Supplementary Note: Successive Changes to an Antibody Fv Modelled Against a Bacterial Response Regulatory Domain-Containing Protein

The target was a bacterial response regulatory domain-containing protein. Target sequence: MKINEDVLLSIPNLLLGEHIKVSLNATGYEVEHVEPKDVPERISEKKWDFVIVDLGAQNPKSIDKFPDLPQSIKTIGLVTHRDARIIPVWKKKGFNCVFRADFFNDPGKFLFPEDG

Starting antibody Fv, VH and VL, each numbered sequentially along its own chain: VH: DVQLQESGPSLVKPSQTLSLTCSVTGDSITDDAWSWIRKFPGNRLEYMGYVYNSRIIFYNPSLKSRISITRDTSKNQYYLDLNSVTTEDTATYYCANGNFEYWGQGTLVTVSA VL: DIVLTQSPATLSVTPGNSVSLSCRASQSVRNRLHWYQQKSHESPRLLIKFANRLMSGIPSRFSGSGSGTDFTLSINSVETEDFGMYFCQQAYGLLPTFGGGTKLEIK

Folding the sequences together gives this model.
């Protein structure tokens, strides 16, 4: 049972970001949707139950502004094949890198994984 | 450079289905949401809906019983079907990407007996 | 549906002067308000997203301000290529809606 869980969301696509936000709100999450430039500061200002960030929208030079994230949170970074060279760097920062197309095809698989 | 181009009939009779194609060049359609928007006479814009994939689709509730938006990634195209049209569906129809940064040039569709 | 009311409906200006266009939302859309220009026989062109973020390639004489329900598009020193229609659009939630537009015309 979920009660008042907090999500940091940064998907700047005008349609897809709002689609995910509305879906999460309907399941009881409190979603804060922030612009890419604000993610490094906001991610460390609060304890988040989930973090969902489109890493392809981040300036690669801003990676150093991100804190090292603990493995104890669900920290999902969305990537495309165009991001392949920087995926290891984002993984070192603590992101669980997921292909964007896979995430949008079945968001529940990544947010609520079930033991099979 | 990404380019979008609408195609389809310019004249449709009432009660028929309006079918349009948006052809996309310069990038694959698989990684974005792809929209249809229309502009009525008198400059009123209406958002119609988008397709991302079979699970993430949105339709304007005012059109929900009549609208279908689909895609074909092998042709890099997406489509609008609007059923049971009336003269009130006369408009210029635009395709656009998810950030609304790239638009087609628009195609005028007239619904007339 | 979130209703966007743009005012004035028509704004006449002499080139070189500055103008402000208003967009008011029926409920808060936070910063999810975007501005478009549409000239005759052209597609809409995204000028500003998220209330104040100027798109690449748009002249710096354009700027946006506001949040919540009241938004403004400003054009410093209007040039002849700026005449045309201006629309605001909200994308808060699932259904984007557009304002009725402001026609910017030569005085």
């Amino acid at each position: 049972m979920k009660i008042n869980e907090d999500v940091l969301l940064s998907i700047p696509n005008l349609l897809l970001g709002e689609h995910i936000k509305v879906s999460l709100n309907a399941t009881g999450y409190e979603v804060e949707h922030v612009e890419p430039k604000d993610v490094p500061e906001r991610i460390s200002e609060k304890k988040w139950d989930f973090v969902i960030v489109d890493l392809g929208a981040q300036n690669p030079k801003s990676i150093d502004k991100f804190p090292d994230l603990p493995q104890s949170i669900k920290t999902i970074g969305l990537v495309t094949h165009r991001d392949a060279r920087i995926i290891p760097v984002w993984k070192k920062k603590g992101f669980n890198c997921v292909f964007r197309a896979d995430f949008f095809n079945d968001p529940g698989k990544f947010l609520f994984p079930e033991d099979g | 450079d990404v380019q979008l181009q609408e195609s389809g009939p310019s004249l449709v009779k009432p009660s028929q289905t309006l079918s349009l194609t948006c052809s996309v060049t310069g990038d694959s359609i698989t990684d974005d949401a792809w929209s249809w928007i229309r502009k009525f006479p008198g400059n009123r814009l209406e958002y119609m809906g988008y397709v991302y994939n079979s699970r993430i689709i949105f339709y304007n509730p005012s059109l929900k019983s009549r609208i279908s938006i689909t895609r074909d990634t092998s042709k890099n195209q997406y489509y609008l079907d609007l059923n049971s049209v009336t003269t009130e569906d006369t408009a210029t129809y635009y395709c656009a990407n998810g950030n609304f940064e790239y638009w087609g040039q628009g195609t005028l569709v007239t619904v007339s007996a | 549906d979130i209703v966007l009311t743009q005012s004035p409906a028509t704004l006449s200006v002499t080139p070189g002067n500055s103008v402000s266009l208003s967009c008011r939302a029926s409920q808060s859309v936070r910063n999810r308000l975007h501005w478009y220009q549409q000239k005759s026989h052209e597609s809409p062109r995204l000028l500003i997203k998220f209330a104040n973020r100027l798109m690449s390639g748009i002249p710096s004489r354009f700027s946006g301000s506001g949040s919540g329900t009241d938004f403004t598009l400003s054009i410093n020193s209007v040039e002849t290529e700026d005449f045309g229609m201006y629309f605001c659009q909200q994308a808060y939630g699932l259904l984007p809606t557009f304002g009725g537009g402001t026609k910017l015309e030569i005085k």

The structures and the binding outcomes below were all computed; none was measured.

1. Binding of the mutant carrying VH Ala33 to Phe, VL Arg32 to His and VL Gly93 to Asn was predicted to be far worse than that of the parent, the best design so far, which was kept. In the parent, VH Ala33 packed on target Leu15 and Leu16. VL Arg32 formed a salt bridge with target Glu18 and also contacted target His33, while the backbone of VL Gly93 hydrogen-bonded to Glu18. The mutant could not be placed reliably, so its contacts are unknown. All three new side chains differed in size from the old, which may have disturbed the fit, but the changes cannot be separated.

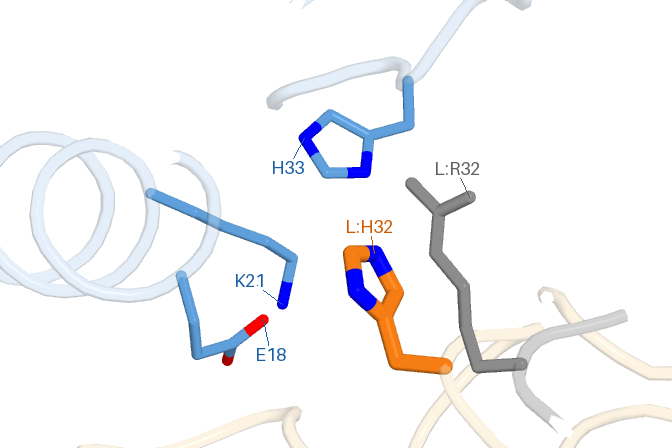
VL Arg32 to His, with the old side chain in gray, the new one in orange and target Glu18, Lys21 and His33 in blue. These views use one predicted model apiece and draw its polar contacts as dashes; some don't hold up in repeat predictions, and the text doesn't count them.

2. Entry for the mutant with VL Arg32 to Gln and VL Ala91 to Thr. Predicted verdict: a greatly improved binder, which became the new parent. Gln32 gave up the salt bridge with target Glu18 and the contacts with target His33, but kept a hydrogen bond to Glu18. Residue 91 went from slight contact with target Leu14 and Glu18 to packing on Leu14. Elsewhere, VL Leu94 no longer packed on target His19. The larger Thr side chain may have helped cover Leu14, though the contacts do not account for so large a gain, and the two changes were not tested apart.

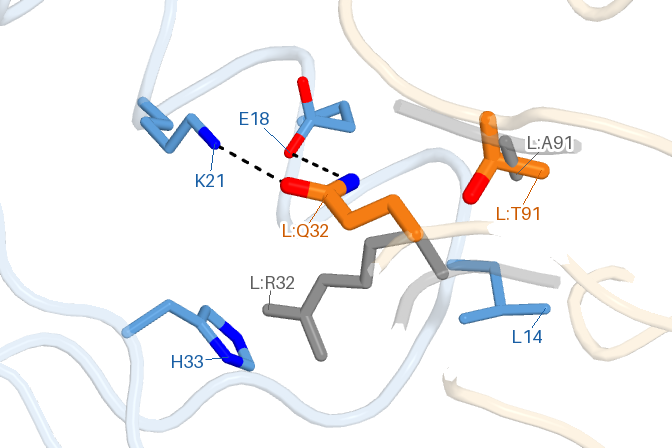
VL Arg32 to Gln and VL Ala91 to Thr, near target Leu14, Glu18, Lys21 and His33.

3. When VH Arg55 to Lys was applied, predicted binding stayed about the same, and the parent was retained. The Arg55 side chain had hydrogen-bonded to the backbone of target Asn105; Lys55 packed on Asn105 instead. Lys kept the positive charge and a long, flexible side chain, which probably explains why one kind of contact could stand in for the other.

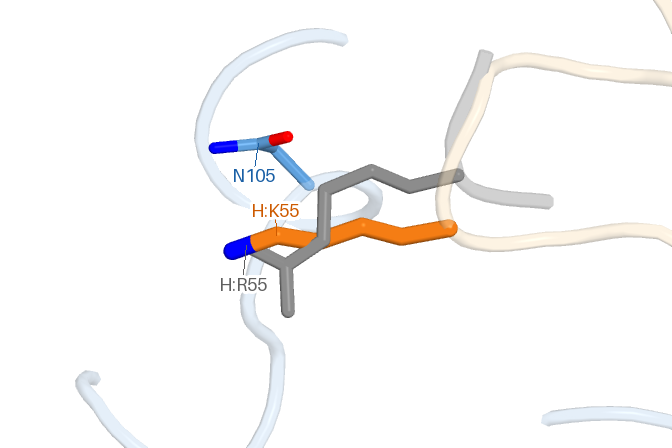
VH Arg55 to Lys, beside target Asn105.

4. With VH Asp27 to Tyr, VH Ile56 to Val and VH Phe100 to Val introduced together, the prediction was for far looser binding, and the parent stood. Asp27 had formed a salt bridge with target Arg82, Ile56 had packed on target His19 and Phe104, and Phe100 had packed on target Leu14 and Leu15. No dependable placement of the mutant was obtained. Both Val side chains were smaller than those they replaced, so lost hydrophobic cover is a plausible cause, but the share of each change is unknown.

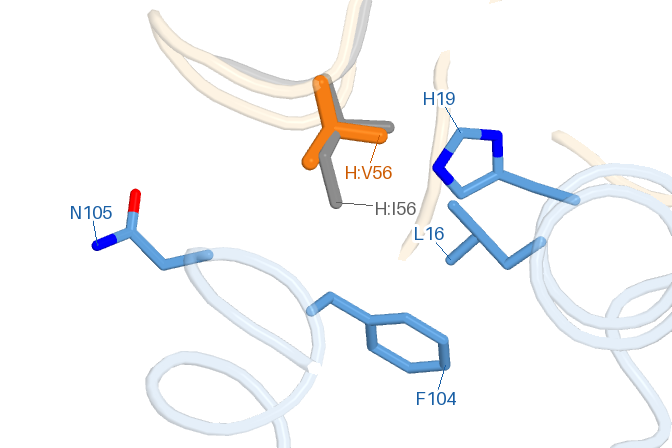
VH Ile56 to Val, near target Leu16, His19, Phe104 and Asn105.

5. Engagement of the target by the mutant with VH Tyr50 to His, VH Tyr52 to His and VH Arg55 to Phe was predicted to wane severely, so the parent was unchanged. Tyr50 had packed on target Leu15, and Tyr52 on target Leu16 and Phe104; Arg55 had hydrogen-bonded through its side chain to the backbone of target Asn105. The model gave no trustworthy replacement contacts. His is smaller and more polar than Tyr, and so probably covers this greasy surface less well, although the three changes came as a set.

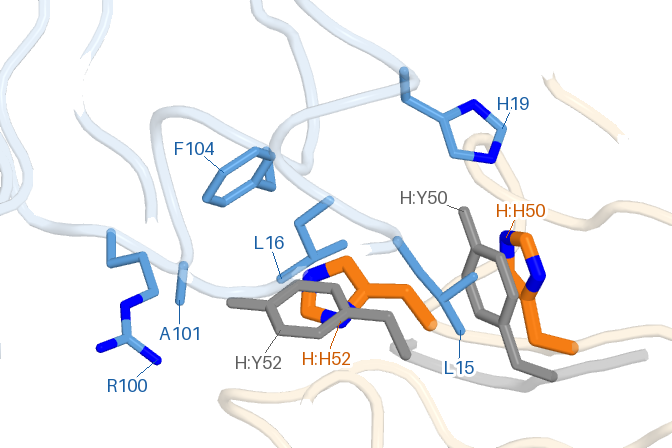
VH Tyr50 to His and VH Tyr52 to His, near target Leu15, Leu16, His19, Arg100, Ala101 and Phe104.

6. Binding of the mutant with VH Ile56 to Phe was predicted to be better than that of the parent, and the change was carried forward. Ile56 had packed on target His19 and Phe104. Phe56 kept both contacts and added target Leu16, Ile20 and Pro107. VH Tyr50 also gained packing on Leu16 and a hydrogen bond to His19, and VL Leu94 packed on His19, while VH Phe100 lost its packing on target Leu14. As this was a single change, the gain can be assigned to it, probably because the larger aromatic ring covered more hydrophobic surface.

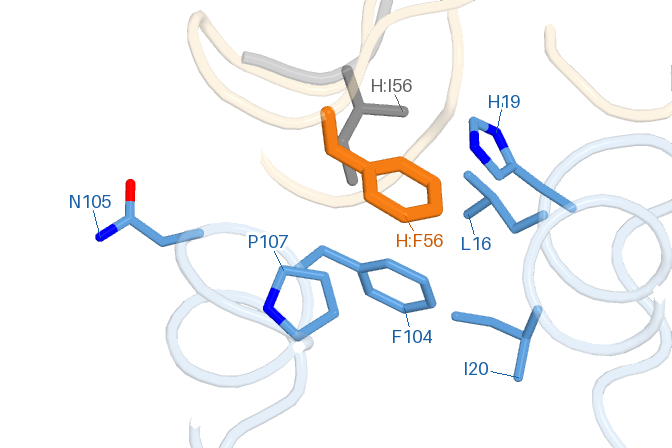
VH Ile56 to Phe, near target Leu16, His19, Ile20, Phe104, Asn105 and Pro107.

7. Entry for the mutant with VL Pro96 to Ile. Predicted verdict: a severely impaired binder, and the parent was kept. Pro96 had packed on target Leu15, whereas the mutant had no reliable predicted placement. Ile is also hydrophobic, so the contacts give no clear reason for the loss.

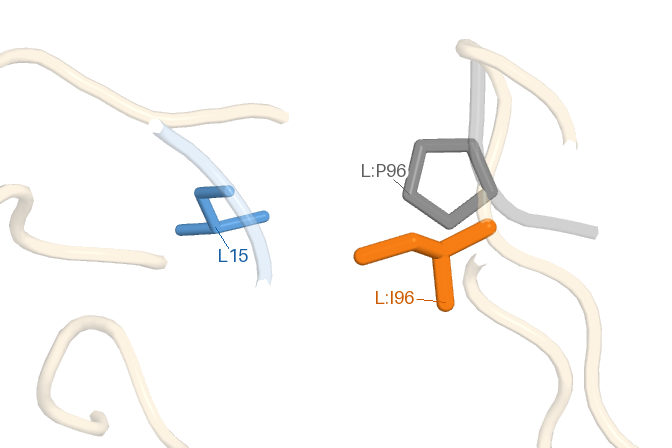
VL Pro96 to Ile, beside target Leu15.

8. When VH Asp31 to Ser and VL Gln32 to Arg were applied, binding was predicted to hold about level, and the parent remained in place. The backbone of Asp31 had hydrogen-bonded to target Arg100; Ser31 made only slight contact there. On VL, the hydrogen bond from Gln32 to target Glu18 gave way to packing and a salt bridge from Arg32. VH Arg55 gained packing and a salt bridge with target Asp106, and VL Asn31 a hydrogen bond to target Glu35. Lost were the salt bridge between VH Asp27 and target Arg82, and the packing of VH Tyr47 and VL Pro96 on target Leu15. These gains and losses may have offset one another.

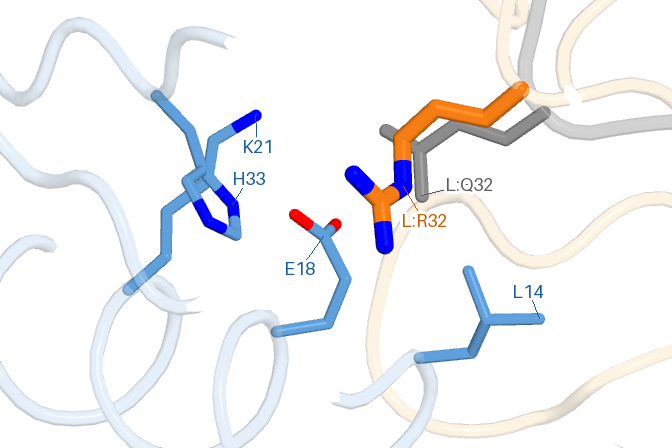
VL Gln32 to Arg, near target Leu14, Glu18, Lys21 and His33.

9. With VH Arg55 to His introduced, the prediction was for steady binding, about equal to the parent's, and the parent was not replaced. Arg55 had packed on target Asn105; His55 packed there too and added a hydrogen bond. Both residues are polar, which suits contact with Asn, but the extra bond brought no clear predicted benefit.

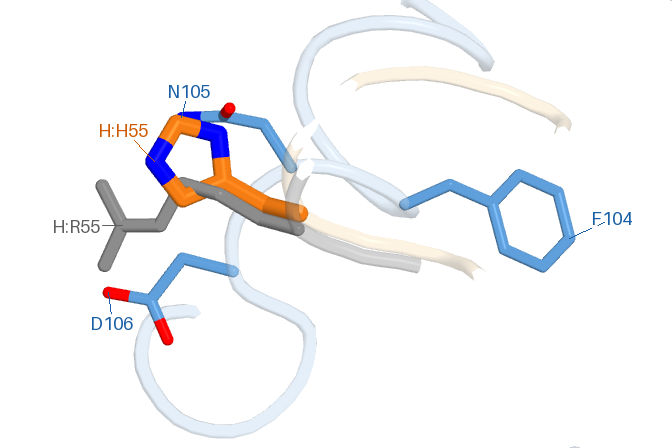
VH Arg55 to His, near target Phe104, Asn105 and Asp106.

10. Engagement of the target by the mutant with VH Ala33 to Val was predicted to weaken greatly, and the parent was kept. Val33 still packed on target Leu15 and Leu16, as Ala33 had. The losses were in its neighbors: VH Tyr47 no longer packed on Leu15, nor VH Tyr50 on Leu16. The extra bulk of Val probably disturbed the surrounding packing, and here no other change shared the blame.

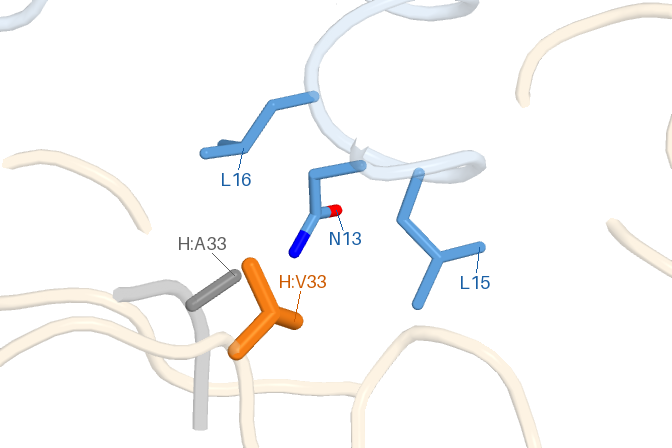
VH Ala33 to Val, near target Asn13, Leu15 and Leu16.

11. Binding of the mutant with VL Gly93 to Val was predicted to be far worse than that of the parent, which again stood. The backbone hydrogen bond from Gly93 to target Glu18 was lost, leaving slight contact. VL Gln32 also lost its bond to Glu18, VL Pro96 its packing on target Leu15, and VH Phe56 its packing on target Pro107. New contacts from VH Tyr50 to target His19, VH Phe100 to target Leu14 and VL Asn31 to target Glu35 did not compensate. The bulk added at Gly93 probably interfered with the backbone bond.

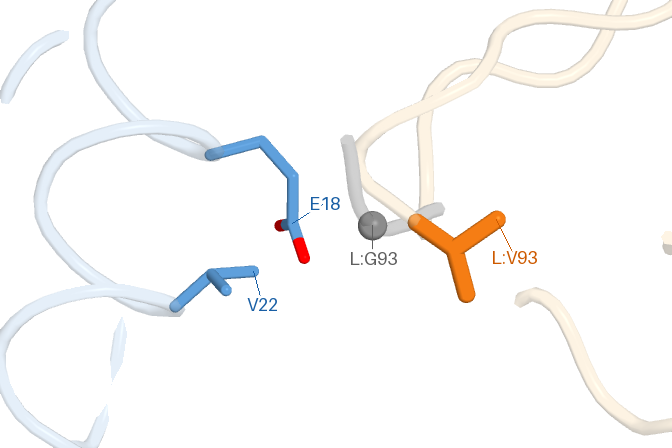
VL Gly93 to Val, near target Glu18 and Val22.

12. Entry for the mutant with VH Ser35 to Tyr, VL Phe50 to Tyr and VL Arg53 to Lys. Predicted verdict: a severely impaired binder, and the parent was retained. Ser35 had made only slight contact with target Leu15, Phe50 had packed on target Leu14, and Arg53 had formed a salt bridge with target Glu35. The mutant's placement was too uncertain to read. The much larger Tyr at VH position 35 may have been hard to accommodate, but the combination leaves this open.

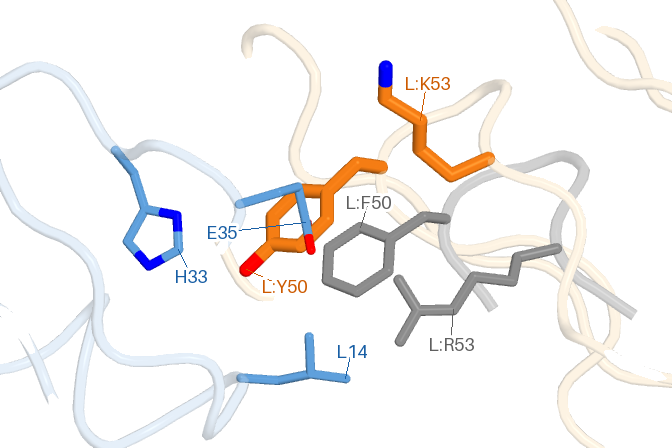
VL Phe50 to Tyr and VL Arg53 to Lys, near target Leu14, His33 and Glu35.

13. When VH Tyr50 to Met, VH Arg55 to Tyr and VL Phe50 to Ile were applied, contact with the target was predicted to weaken greatly, and the parent was kept. VH Tyr50 had packed on target Leu15 and Leu16 and hydrogen-bonded to target His19; Met50 packed only on Leu15 and His19. Tyr55 still packed on target Asn105, as Arg55 had. VL residue 50 moved its packing from target Leu14 to Glu35. VH Phe58 gained packing on His19, but VH Ala33 lost Leu15, VH Phe56 lost target Ile20, and VL Gln32 lost its bond to target Glu18. Met lacks the hydroxyl of Tyr, which may explain the missing bond to His19, though not the separate effect of each change.

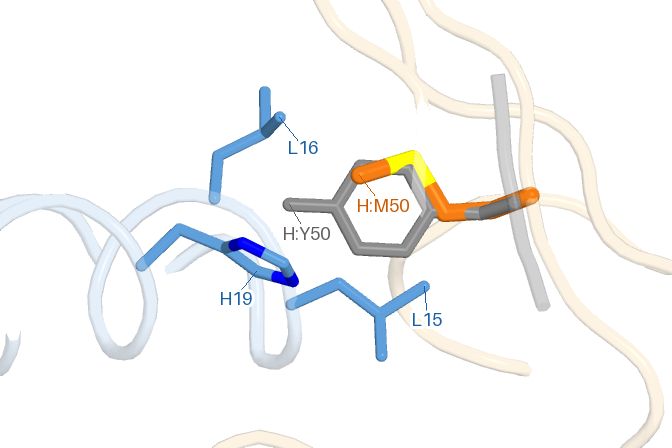
VH Tyr50 to Met, near target Leu15, Leu16 and His19.

14. With VH Asp31 to Asn, VH Ile57 to Trp and VL Pro96 to Ile introduced together, the prediction was for tighter binding, and all three changes passed into the new parent. Yet the altered residues themselves touched the target little. Asn31 lost the backbone hydrogen bond to target Arg100, Trp57 made only slight contact with target His19, as Ile57 had, and Ile96 only slight contact with target Leu15. Elsewhere, VH Phe100 gained packing on target Leu14 and VL Gln32 a hydrogen bond to target Lys21, while VH Tyr47 lost Leu15. The contacts do not clearly explain the gain, and no single change can be credited.

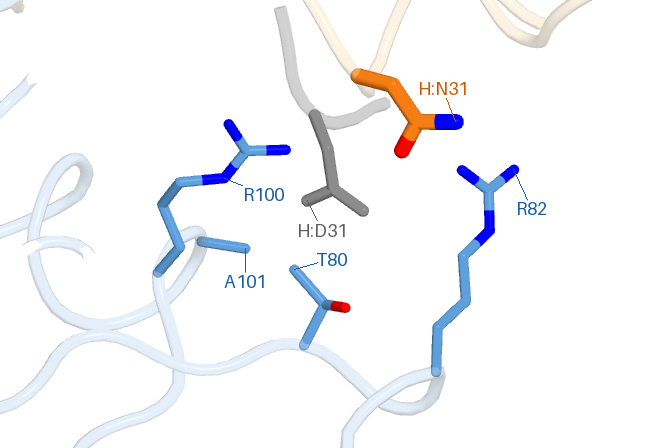
VH Asp31 to Asn, near target Thr80, Arg82, Arg100 and Ala101.

15. Engagement of the target by the mutant with VH Ser54 to Lys was predicted to persist about unchanged, and the parent stood. Neither Ser54 nor Lys54 had a steady contact with the target, which probably explains why the added charge mattered little.

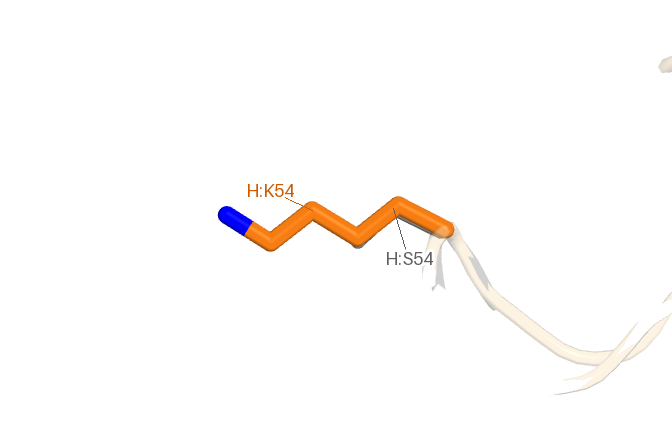
VH Ser54 to Lys, with no target residue close enough to be drawn.

The overall best design was therefore the mutant from paragraph 14, predicted to bind far better than the starting Fv. It carried VH Asp31 to Asn, Ile56 to Phe and Ile57 to Trp, with VL Arg32 to Gln, Ala91 to Thr and Pro96 to Ile. Final sequence: VH: DVQLQESGPSLVKPSQTLSLTCSVTGDSITNDAWSWIRKFPGNRLEYMGYVYNSRFWFYNPSLKSRISITRDTSKNQYYLDLNSVTTEDTATYYCANGNFEYWGQGTLVTVSA VL: DIVLTQSPATLSVTPGNSVSLSCRASQSVRNQLHWYQQKSHESPRLLIKFANRLMSGIPSRFSGSGSGTDFTLSINSVETEDFGMYFCQQTYGLLITFGGGTKLEIK

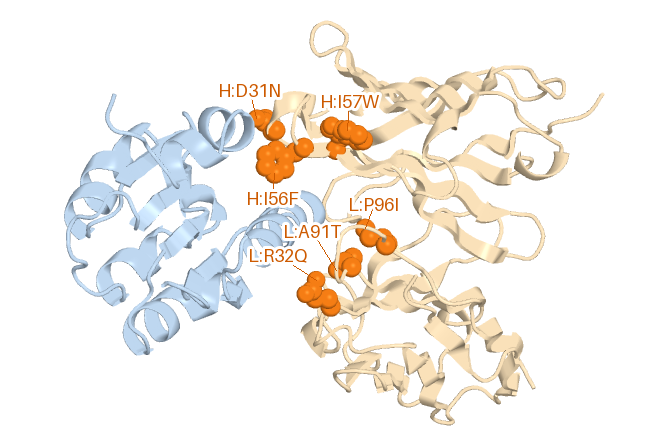
The whole final complex, with the target in pale blue, the binder in pale orange and the side chains that differ from the start as orange spheres.

Taken together, the predictions favored a binder that covers the target's hydrophobic surface, formed by Leu14, Leu15, Leu16, Ile20, Phe104 and Pro107, with His19 among them. The clearest gain was a large aromatic side chain at VH position 56. Tyr at VH positions 50 and 52 and Phe at VH position 100 and VL position 50 also served this surface; their replacements appeared only in failing combinations, so keeping them is prudent rather than proven.

Two positions called for small residues. VH position 33 favored Ala, since Val alone was predicted to be harmful, and VL position 93 favored Gly, whose backbone bonded to target Glu18. Bulk is best avoided at both.

Polar and charged partners suited the edges. VL Gln32 could reach target Glu18 and Lys21, VL Arg53 paired with target Glu35, and VH Asp27 with target Arg82, although losing that last pair once carried no net predicted cost. VH position 55 tolerated Lys or His, and VH position 54 tolerated Lys, so neither is a promising place to seek gains. VL position 96 needs caution: Ile was predicted to be harmful alone, yet it belonged to the best combination, so its effect seems to depend on its surroundings.